Target, a DUF4440 domain-containing protein from Acidobacteriota: MRKRIASVCVLAVLLACRADNPEAQVRKAFEACRVAVEAGDATAAMAPLDPAFRGPEGMDRATARFFLMGTFRQGKVGVTEVRNEVAVQGSEAIQAVDLILTSHGGGLLPQDATQRSFRLTWRKRQGEWLLQSVQSL

Starting nanobody, numbered sequentially along the chain: QVQLQESGGGLVQAGGSLRLSCAASGSLLSNSIMGWYRQAPGKEREFVAAIRSSGSTRYADSVKGRFTISRDNAKNTVYLQMNSLKPEDTAVYYCAVLDILLDLPAYWGQGTQVTVSS

Structure prediction before any mutation:
């Protein structure tokens, strides 16, 4: 009886640690954004952006939405991860990603893929990881 | 709504120069990335040059040292100075506004023809 109780407690702790891992939570939030971009779903792609979000060139949420809508009308966007590193400290996280971006059906051929590197800053608010900023590297 | 109007295309002899202009109008453009693409007969549209609102530039290898992109932020106008033109530069040149995050064209102009005779 003691062995079975101890095994259940250890398993529950291991599952809780994996389920509540802040790094895994940030990676899941990023993956949801990547999937939304590939689906051409601007609303879903925008969902994790903090109201005070700032991207490259002074981009805010309204600007991000405007350009996503324009790009999605040109064709399907492919997003392939080459590198994805996450470091979490408390309620903040820094993520470095290397991506290959492709477009189909628009003005570019798939062979015109673009490699981009970004630093993402996340902040946890009320149990949710929100994207605070994106910087081009 | 974004409207892009190219001008300055034409016929020029090899070794010559042309300056293309693209006037942009619409909302959310003052901090955009603007660029030039070209499409030669029977070929796919290809990247030529881009410029950020900061003035930072990027060029295709085939045009480096010969083409210069520049921008007048007050007029929302982008320019392409094309020097030492070659017959292989013959194409329709398109102005574009690029998605800053995706680095992909979001909006296109109508295009202007450039023809370089030998």
């Amino acid at each position: 009886m003691r062995k079975r109780i101890a095994s259940v407690c250890v398993l529950a702790v291991l599952l809780a640690c994996r389920a509540d891992n802040p790094e895994a939570q940030v990676r899941k939030a990023f993956e949801a954004c990547r999937v939304a971009v590939e689906a051409g779903d601007a609303t879903a792609a925008m969902a994790p952006l903090d109201p005070a979000f700032r991207g490259p060139e002074g981009m805010d949420r309204a600007t991000a939405r405007f350009f996503l809508m324009g790009t999605f009308r040109q064709g399907k966007v492919g997003v392939t991860e080459v590198r994805n590193e996450v470091a979490v400290q408390g309620s903040e996280a820094i993520q470095a990603v290397d991506l290959i971006l492709t477009s189909h059906g628009g003005g570019l051929l798939p062979q015109d893929a673009t490699q981009r590197s970004f630093r993402l800053t996340w902040r946890k608010r009320q149990g949710e990881w929100l994207l605070q900023s994106v910087q081009s590297l | 709504q974004v409207q892009l109007q190219e001008s300055g295309g034409g016929l020029v002899q090899a070794g010559g120069s042309l300056r293309l202009s693209c006037a942009a109008s619409g909302s959310l453009l003052s901090n955009s990335i603007m660029g030039w693409y070209r499409q030669a007969p029977g070929k796919e549209r290809e990247f030529v040059a881009a410029i950020r609102s900061s003035g930072s530039t990027r060029y295709a290898d085939s045009v480096k040292g010969r083409f210069t992109i520049s921008r007048d932020n007050a007029k929302n106008t982008v320019y392409l100075q094309m020097n030492s033109l070659k017959p292989e530069d013959t194409a329709v040149y398109y102005c574009a506004v690029l998605d800053i995050l995706l680095d992909l064209p979001a909006y296109w102009g109508q295009g202007t023809q450039v023809t370089v005779s030998s």

All structures and outcomes here come from computational assessment of the interface, not from experiment.

## Variant 1

With Val97Ile, Asp99Leu and Ile100Glu in the nanobody's CDR3, predicted binding is reduced. Originally, Val97 and Asp99 rest against target Phe67, Asp99 hydrogen-bonds to target Thr71, and Ile100 covers target Pro56, Glu57 and Met59. The variant yields no reliable pose. Placing a carboxylate beside Glu57 may be costly, but the mutations cannot be separated. The starting sequence remains the working design.

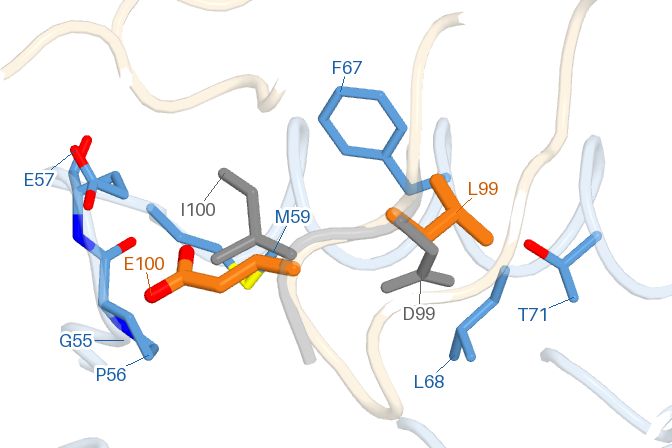
Asp99Leu and Ile100Glu overlaid on the earlier pose near target Glu57, Met59, Phe67 and Thr71, with old side chains gray, new ones orange and target residues blue. Throughout, dashed lines are the polar contacts of just the one model drawn; only those that persist from model to model count as bonds in the text.

## Variant 2

The CDR3 pair Leu98Arg and Asp99Phe underperforms in silico and is dropped. Leu98 only grazes target Phe67, while Asp99 lies against it. With no dependable model of the variant, crowding by the larger side chains is only a possibility.

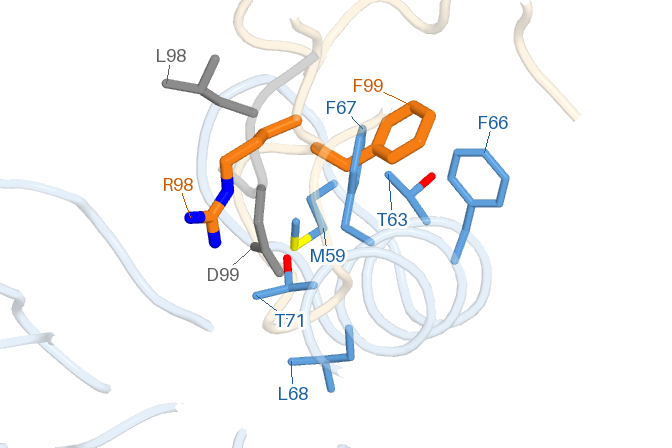
Leu98Arg and Asp99Phe overlaid on the earlier pose, with target Phe66, Phe67 and Thr71.

## Variant 3

Leu28Ser in CDR1, with Leu98Tyr and Leu102Val in CDR3, comes out behind in the prediction. Leu28 contacts target Thr63 and Phe66, and Leu102 meets target Leu68 and Thr71. Shortening both could sacrifice nonpolar contact, though the variant's placement is too uncertain to tell. None is kept.

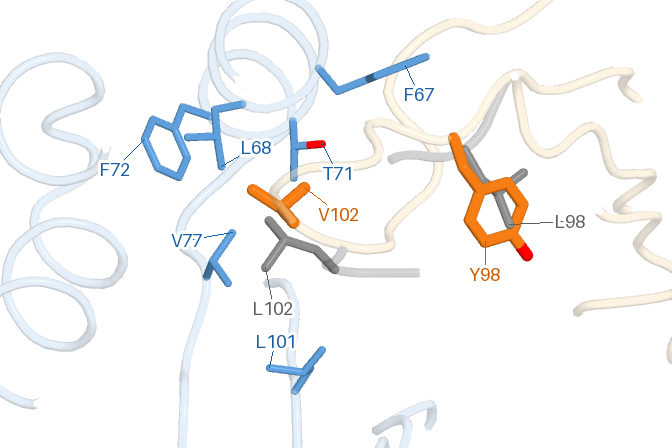
Leu98Tyr and Leu102Val overlaid on the earlier pose beside target Phe67, Leu68 and Thr71.

## Variant 4

Ser32Asn in CDR1 greatly improves predicted binding. Serine brushes target Phe67 and asparagine brushes target Glu57, which explains little. The gains appear elsewhere: nanobody Tyr37 and Pro105 reach target Pro110, and nanobody Trp108 reaches target Leu108. The effect may therefore be indirect, through better seating against that target loop. This becomes the working design.

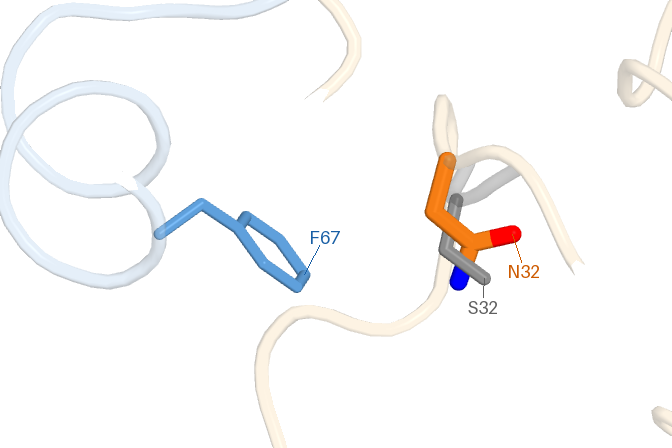
Ser32Asn shown with target Phe67.

## Variant 5

Leu28Ile in CDR1 falls far behind in the prediction and is set aside. Either side chain contacts target Phe66, but nanobody Ala106 loses its contact with target Phe67. Isoleucine branches nearer the backbone and might shift the loop, although the contacts hardly account for so large a drop.

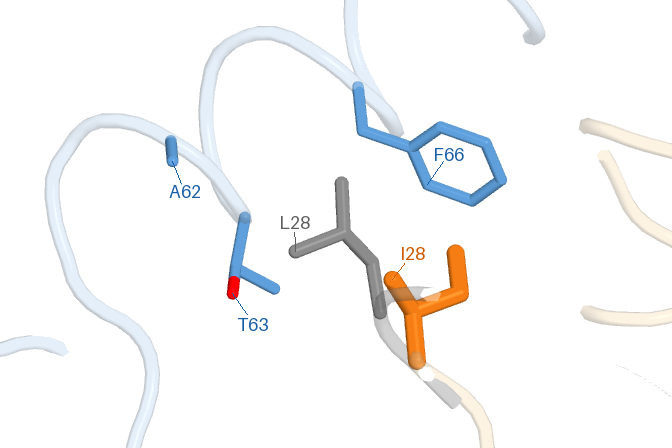
Leu28Ile beside target Ala62, Thr63 and Phe66.

## Variant 6

When Leu28Ile is paired with Leu104Phe in CDR3, predicted binding is sharply reduced. Leu104 sits among target Thr71, Val77 and Ser103, and no trustworthy pose shows how the ring would fit. Since Leu28Ile already does poorly alone, this says little about phenylalanine. The working design stands.

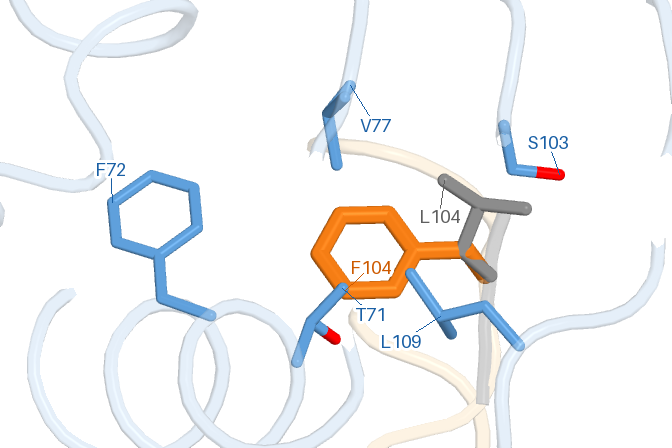
Leu104Phe overlaid on the earlier pose among target Thr71, Val77, Ser103 and Leu109.

## Variant 7

Leu101Glu and Pro105Tyr, both in CDR3, underperform badly in silico and are discarded. Nanobody Leu101 occupies a nonpolar patch of target Pro56, Met59 and Val134. Pro105 touches target Leu109 and Pro110, and its backbone hydrogen-bonds to target Thr71. The variant cannot be placed reliably; burying a charge or losing proline's rigidity could each contribute.

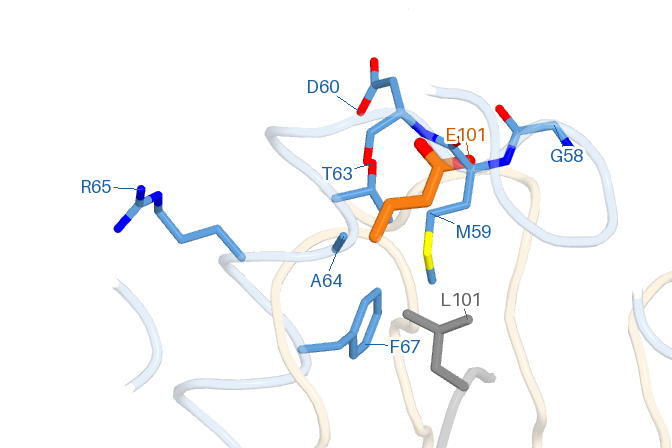
Leu101Glu overlaid on the earlier pose, with target Met59, Asp60 and Phe67.

## Variant 8

Ser53Asp in CDR2 and Val97Ala in CDR3 together come out far behind in the prediction. Ser53 hydrogen-bonds to target Glu57, which an aspartate could repel, and alanine offers target Phe67 less surface than valine. Without a credible pose, both explanations remain conjecture. Neither mutation is retained.

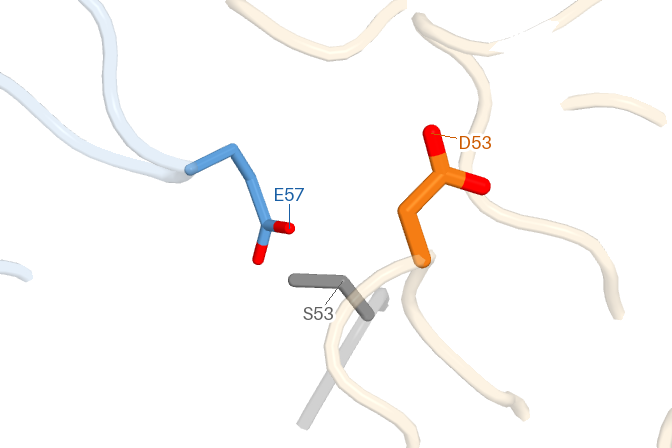
Ser53Asp next to target Glu57.

## Variant 9

For Leu28Val in CDR1 with Ser53Leu in CDR2, predicted binding is again much reduced. Valine shortens the side chain that meets target Phe66, and leucine removes the hydroxyl available to target Glu57. The modelled pose is uncertain and the cause unresolved, so the working design still carries only Ser32Asn.

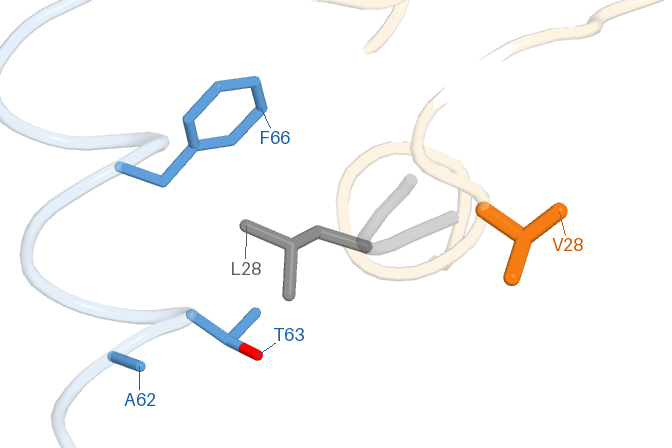
Leu28Val overlaid on the earlier pose near target Thr63 and Phe66.

## Variant 10

Leu28Val combined with Asp99Gly in CDR3 outperforms the working design in silico and replaces it. Val28 has no persistent target contact. Gly99 only skims target Phe67, giving up aspartate's packing there and its hydrogen bond to the backbone of target Leu68.

The pose shifts: nanobody Leu29 meets target Thr63, framework Phe47 replaces Tyr37 against target Pro110, and Tyr37 hydrogen-bonds to the backbone of target Leu108. Nanobody Arg52 is no longer near the like charge of target Arg116, while Leu102 loses target Thr71. Glycine may permit this reseating, but the pair alone cannot establish that.

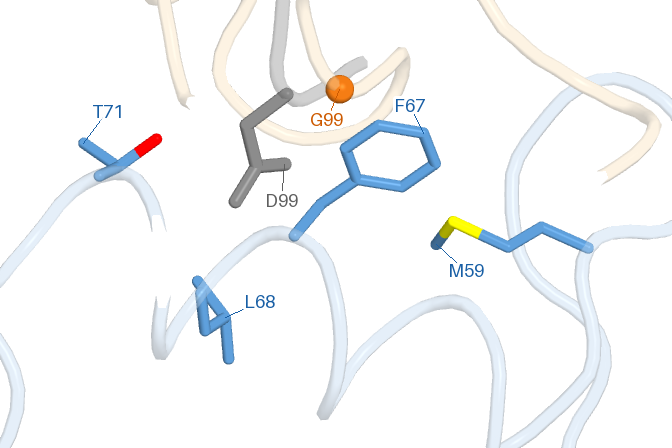
Asp99Gly with target Met59, Phe67, Leu68 and Thr71.

## Variant 11

Asn31Asp in CDR1 and Leu104Ile in CDR3 strongly reduce predicted binding and are not kept. Asn31 hydrogen-bonds to the backbone of target Glu57 and touches target Met59; aspartate loses both interactions and brings a negative charge close to Glu57. Ile104 still contacts target Thr71, Val77 and Leu109, but the backbone hydrogen bonds from nanobody positions 104 and 105 to Thr71 disappear. Either disruption could matter.

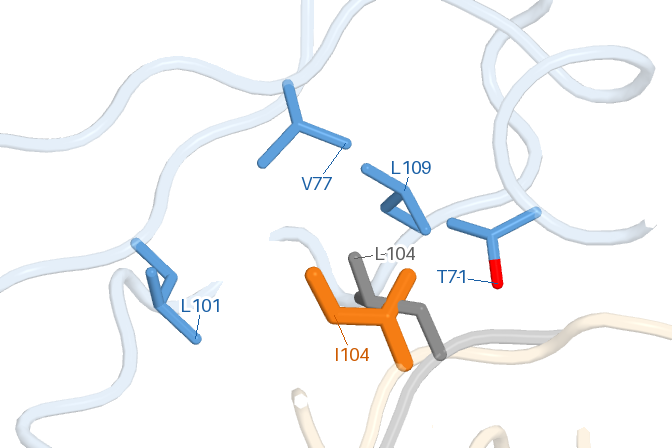
Leu104Ile among target Thr71, Val77, Leu101 and Leu109.

## Variant 12

With Arg58Trp in CDR2 and Ala106Tyr in CDR3, the variant lands far behind in the prediction. Arg58 is peripheral, just reaching target Pro110. Ala106 lies against target Phe67 and Gly70, its backbone hydrogen-bonded to target Gln74. Tyrosine may be too large for this close approach to the helix, though no reliable pose confirms it. Both are dropped.

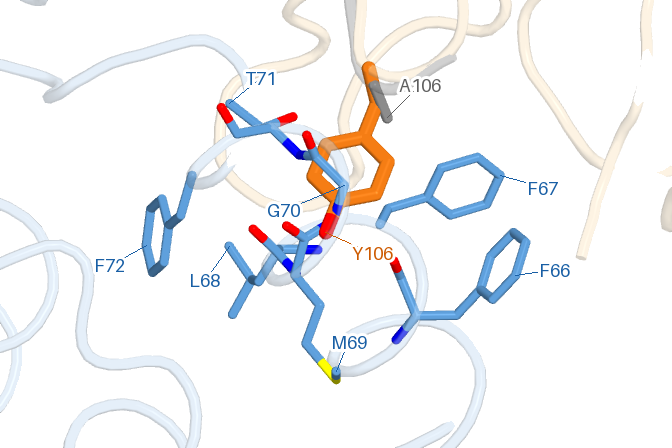
Ala106Tyr overlaid on the earlier pose beside target Phe67, Gly70 and Thr71.

## Variant 13

The CDR3 reversion Gly99Asp underperforms in silico. Aspartate gains a hydrogen bond to target Thr71, and nanobody Leu102 regains contact with that residue. However, nanobody Tyr37 loses its bond to target Leu108, nanobody Leu101 leaves target Val134, and a backbone bond to target Arg116 moves from Leu102 to Ile100. This isolates glycine's advantage in the present background, perhaps through loop shape. Gly99 stays.

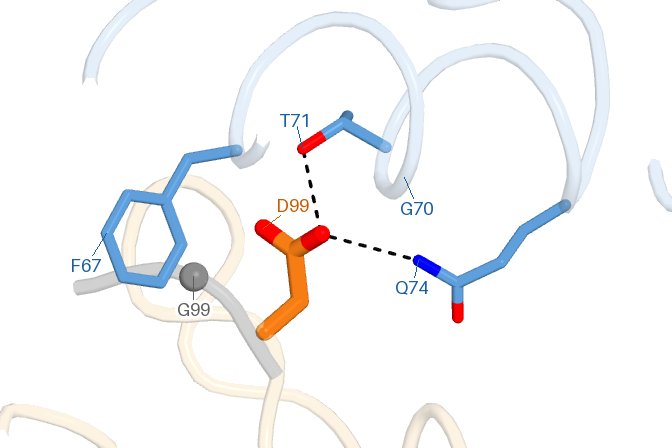
Gly99Asp near target Phe67, Gly70, Thr71 and Gln74.

## Variant 14

Leu104Phe alone reduces predicted binding by a wide margin and is not adopted. The ring keeps leucine's contacts with target Thr71, Val77 and Leu109 and adds target Leu101 and Ser103. Yet the backbone bonds from nanobody positions 104 and 105 to Thr71 vanish, as does that from Leu102 to target Arg116. Nanobody Trp108 also leaves target Leu108. The extra packing appears to cost CDR3 its anchoring.

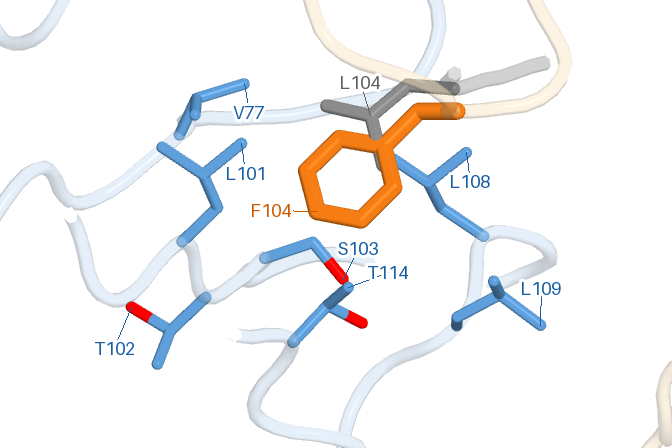
Leu104Phe among target Val77, Leu101, Ser103 and Leu109.

## Variant 15

Val28Ile in CDR1, with Asp103Glu and Leu104Phe in CDR3, comes out ahead in the prediction and becomes the working design. Position 28 still has no lasting target contact, and Glu103 preserves the salt bridge to target Arg116. Phe104 contacts target Val77, Leu101, Thr102 and Ser103, this time keeping its backbone bond to target Thr71.

Nanobody Pro105 gains target Leu109, and Tyr37 returns to target Pro110 in place of Phe47. The bonds from Tyr37 to target Leu108 and from Leu102 to Arg116 are lost. The longer glutamate may give the loop slack to accommodate the ring, but its contribution is not separated from that of Ile28.

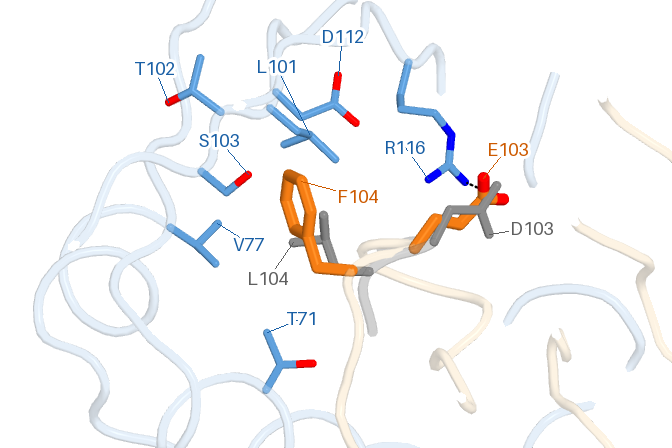
Asp103Glu and Leu104Phe with target Thr71, Val77, Ser103 and Arg116.

## Variant 16

Ser54Asp in CDR2, with Ile100Leu and Ala106Ile in CDR3, underperforms heavily in silico and is discarded. Ser54 sits at the fringe of target Glu57, Ile100 covers target Pro56, Glu57 and Met59, and Ala106 lies close to target Gly70. No dependable pose emerges, leaving charge repulsion, altered shape and crowding all possible.

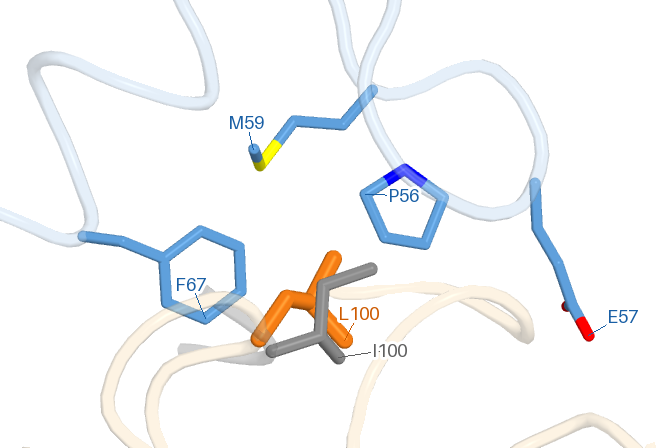
Ile100Leu with target Pro56, Glu57, Met59 and Phe67.

## The resulting design

Variant 15 is the best overall, with a confidently modelled interface and greatly improved predicted binding over the start. It carries Leu28Ile, Ser32Asn, Asp99Gly, Asp103Glu and Leu104Phe.

Final sequence: QVQLQESGGGLVQAGGSLRLSCAASGSILSNNIMGWYRQAPGKEREFVAAIRSSGSTRYADSVKGRFTISRDNAKNTVYLQMNSLKPEDTAVYYCAVLGILLEFPAYWGQGTQVTVSS

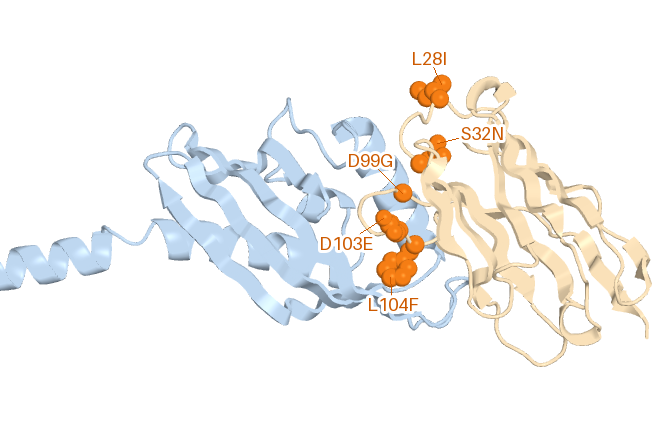
The final complex, with the target pale blue, the nanobody pale orange and side chains that differ from the start as orange spheres.

The predictions favor nonpolar coverage of the target helix bearing Phe66, Phe67, Leu68 and Gly70, supplied by nanobody Val2, Leu29, Val97, Leu102, a small Ala106 and an aromatic Tyr107. Hydrophobic nanobody Ile100 and Leu101 cover target Pro56 and Met59, while Tyr37, Pro105 and Trp108 hold the target loop from Leu108 to Pro110. Asparagine at nanobody position 32 and glycine at 99 are each preferred in direct comparisons, apparently for indirect reasons.

The favored polar contacts pair nanobody Arg52 and Asn31 with target Glu57, an acidic residue at nanobody 103 with target Arg116, and the CDR3 backbone with target Thr71 and Gln74. Position 104 needs a hydrophobic side chain against target Val77 that preserves the Thr71 backbone bond; phenylalanine is favored only alongside Glu103 and Ile28.

The predictions argue against added packing that costs these backbone bonds. They also discourage acidic side chains near target Glu57 or Met59 and bulk at nanobody position 106, although those changes appear only in combinations.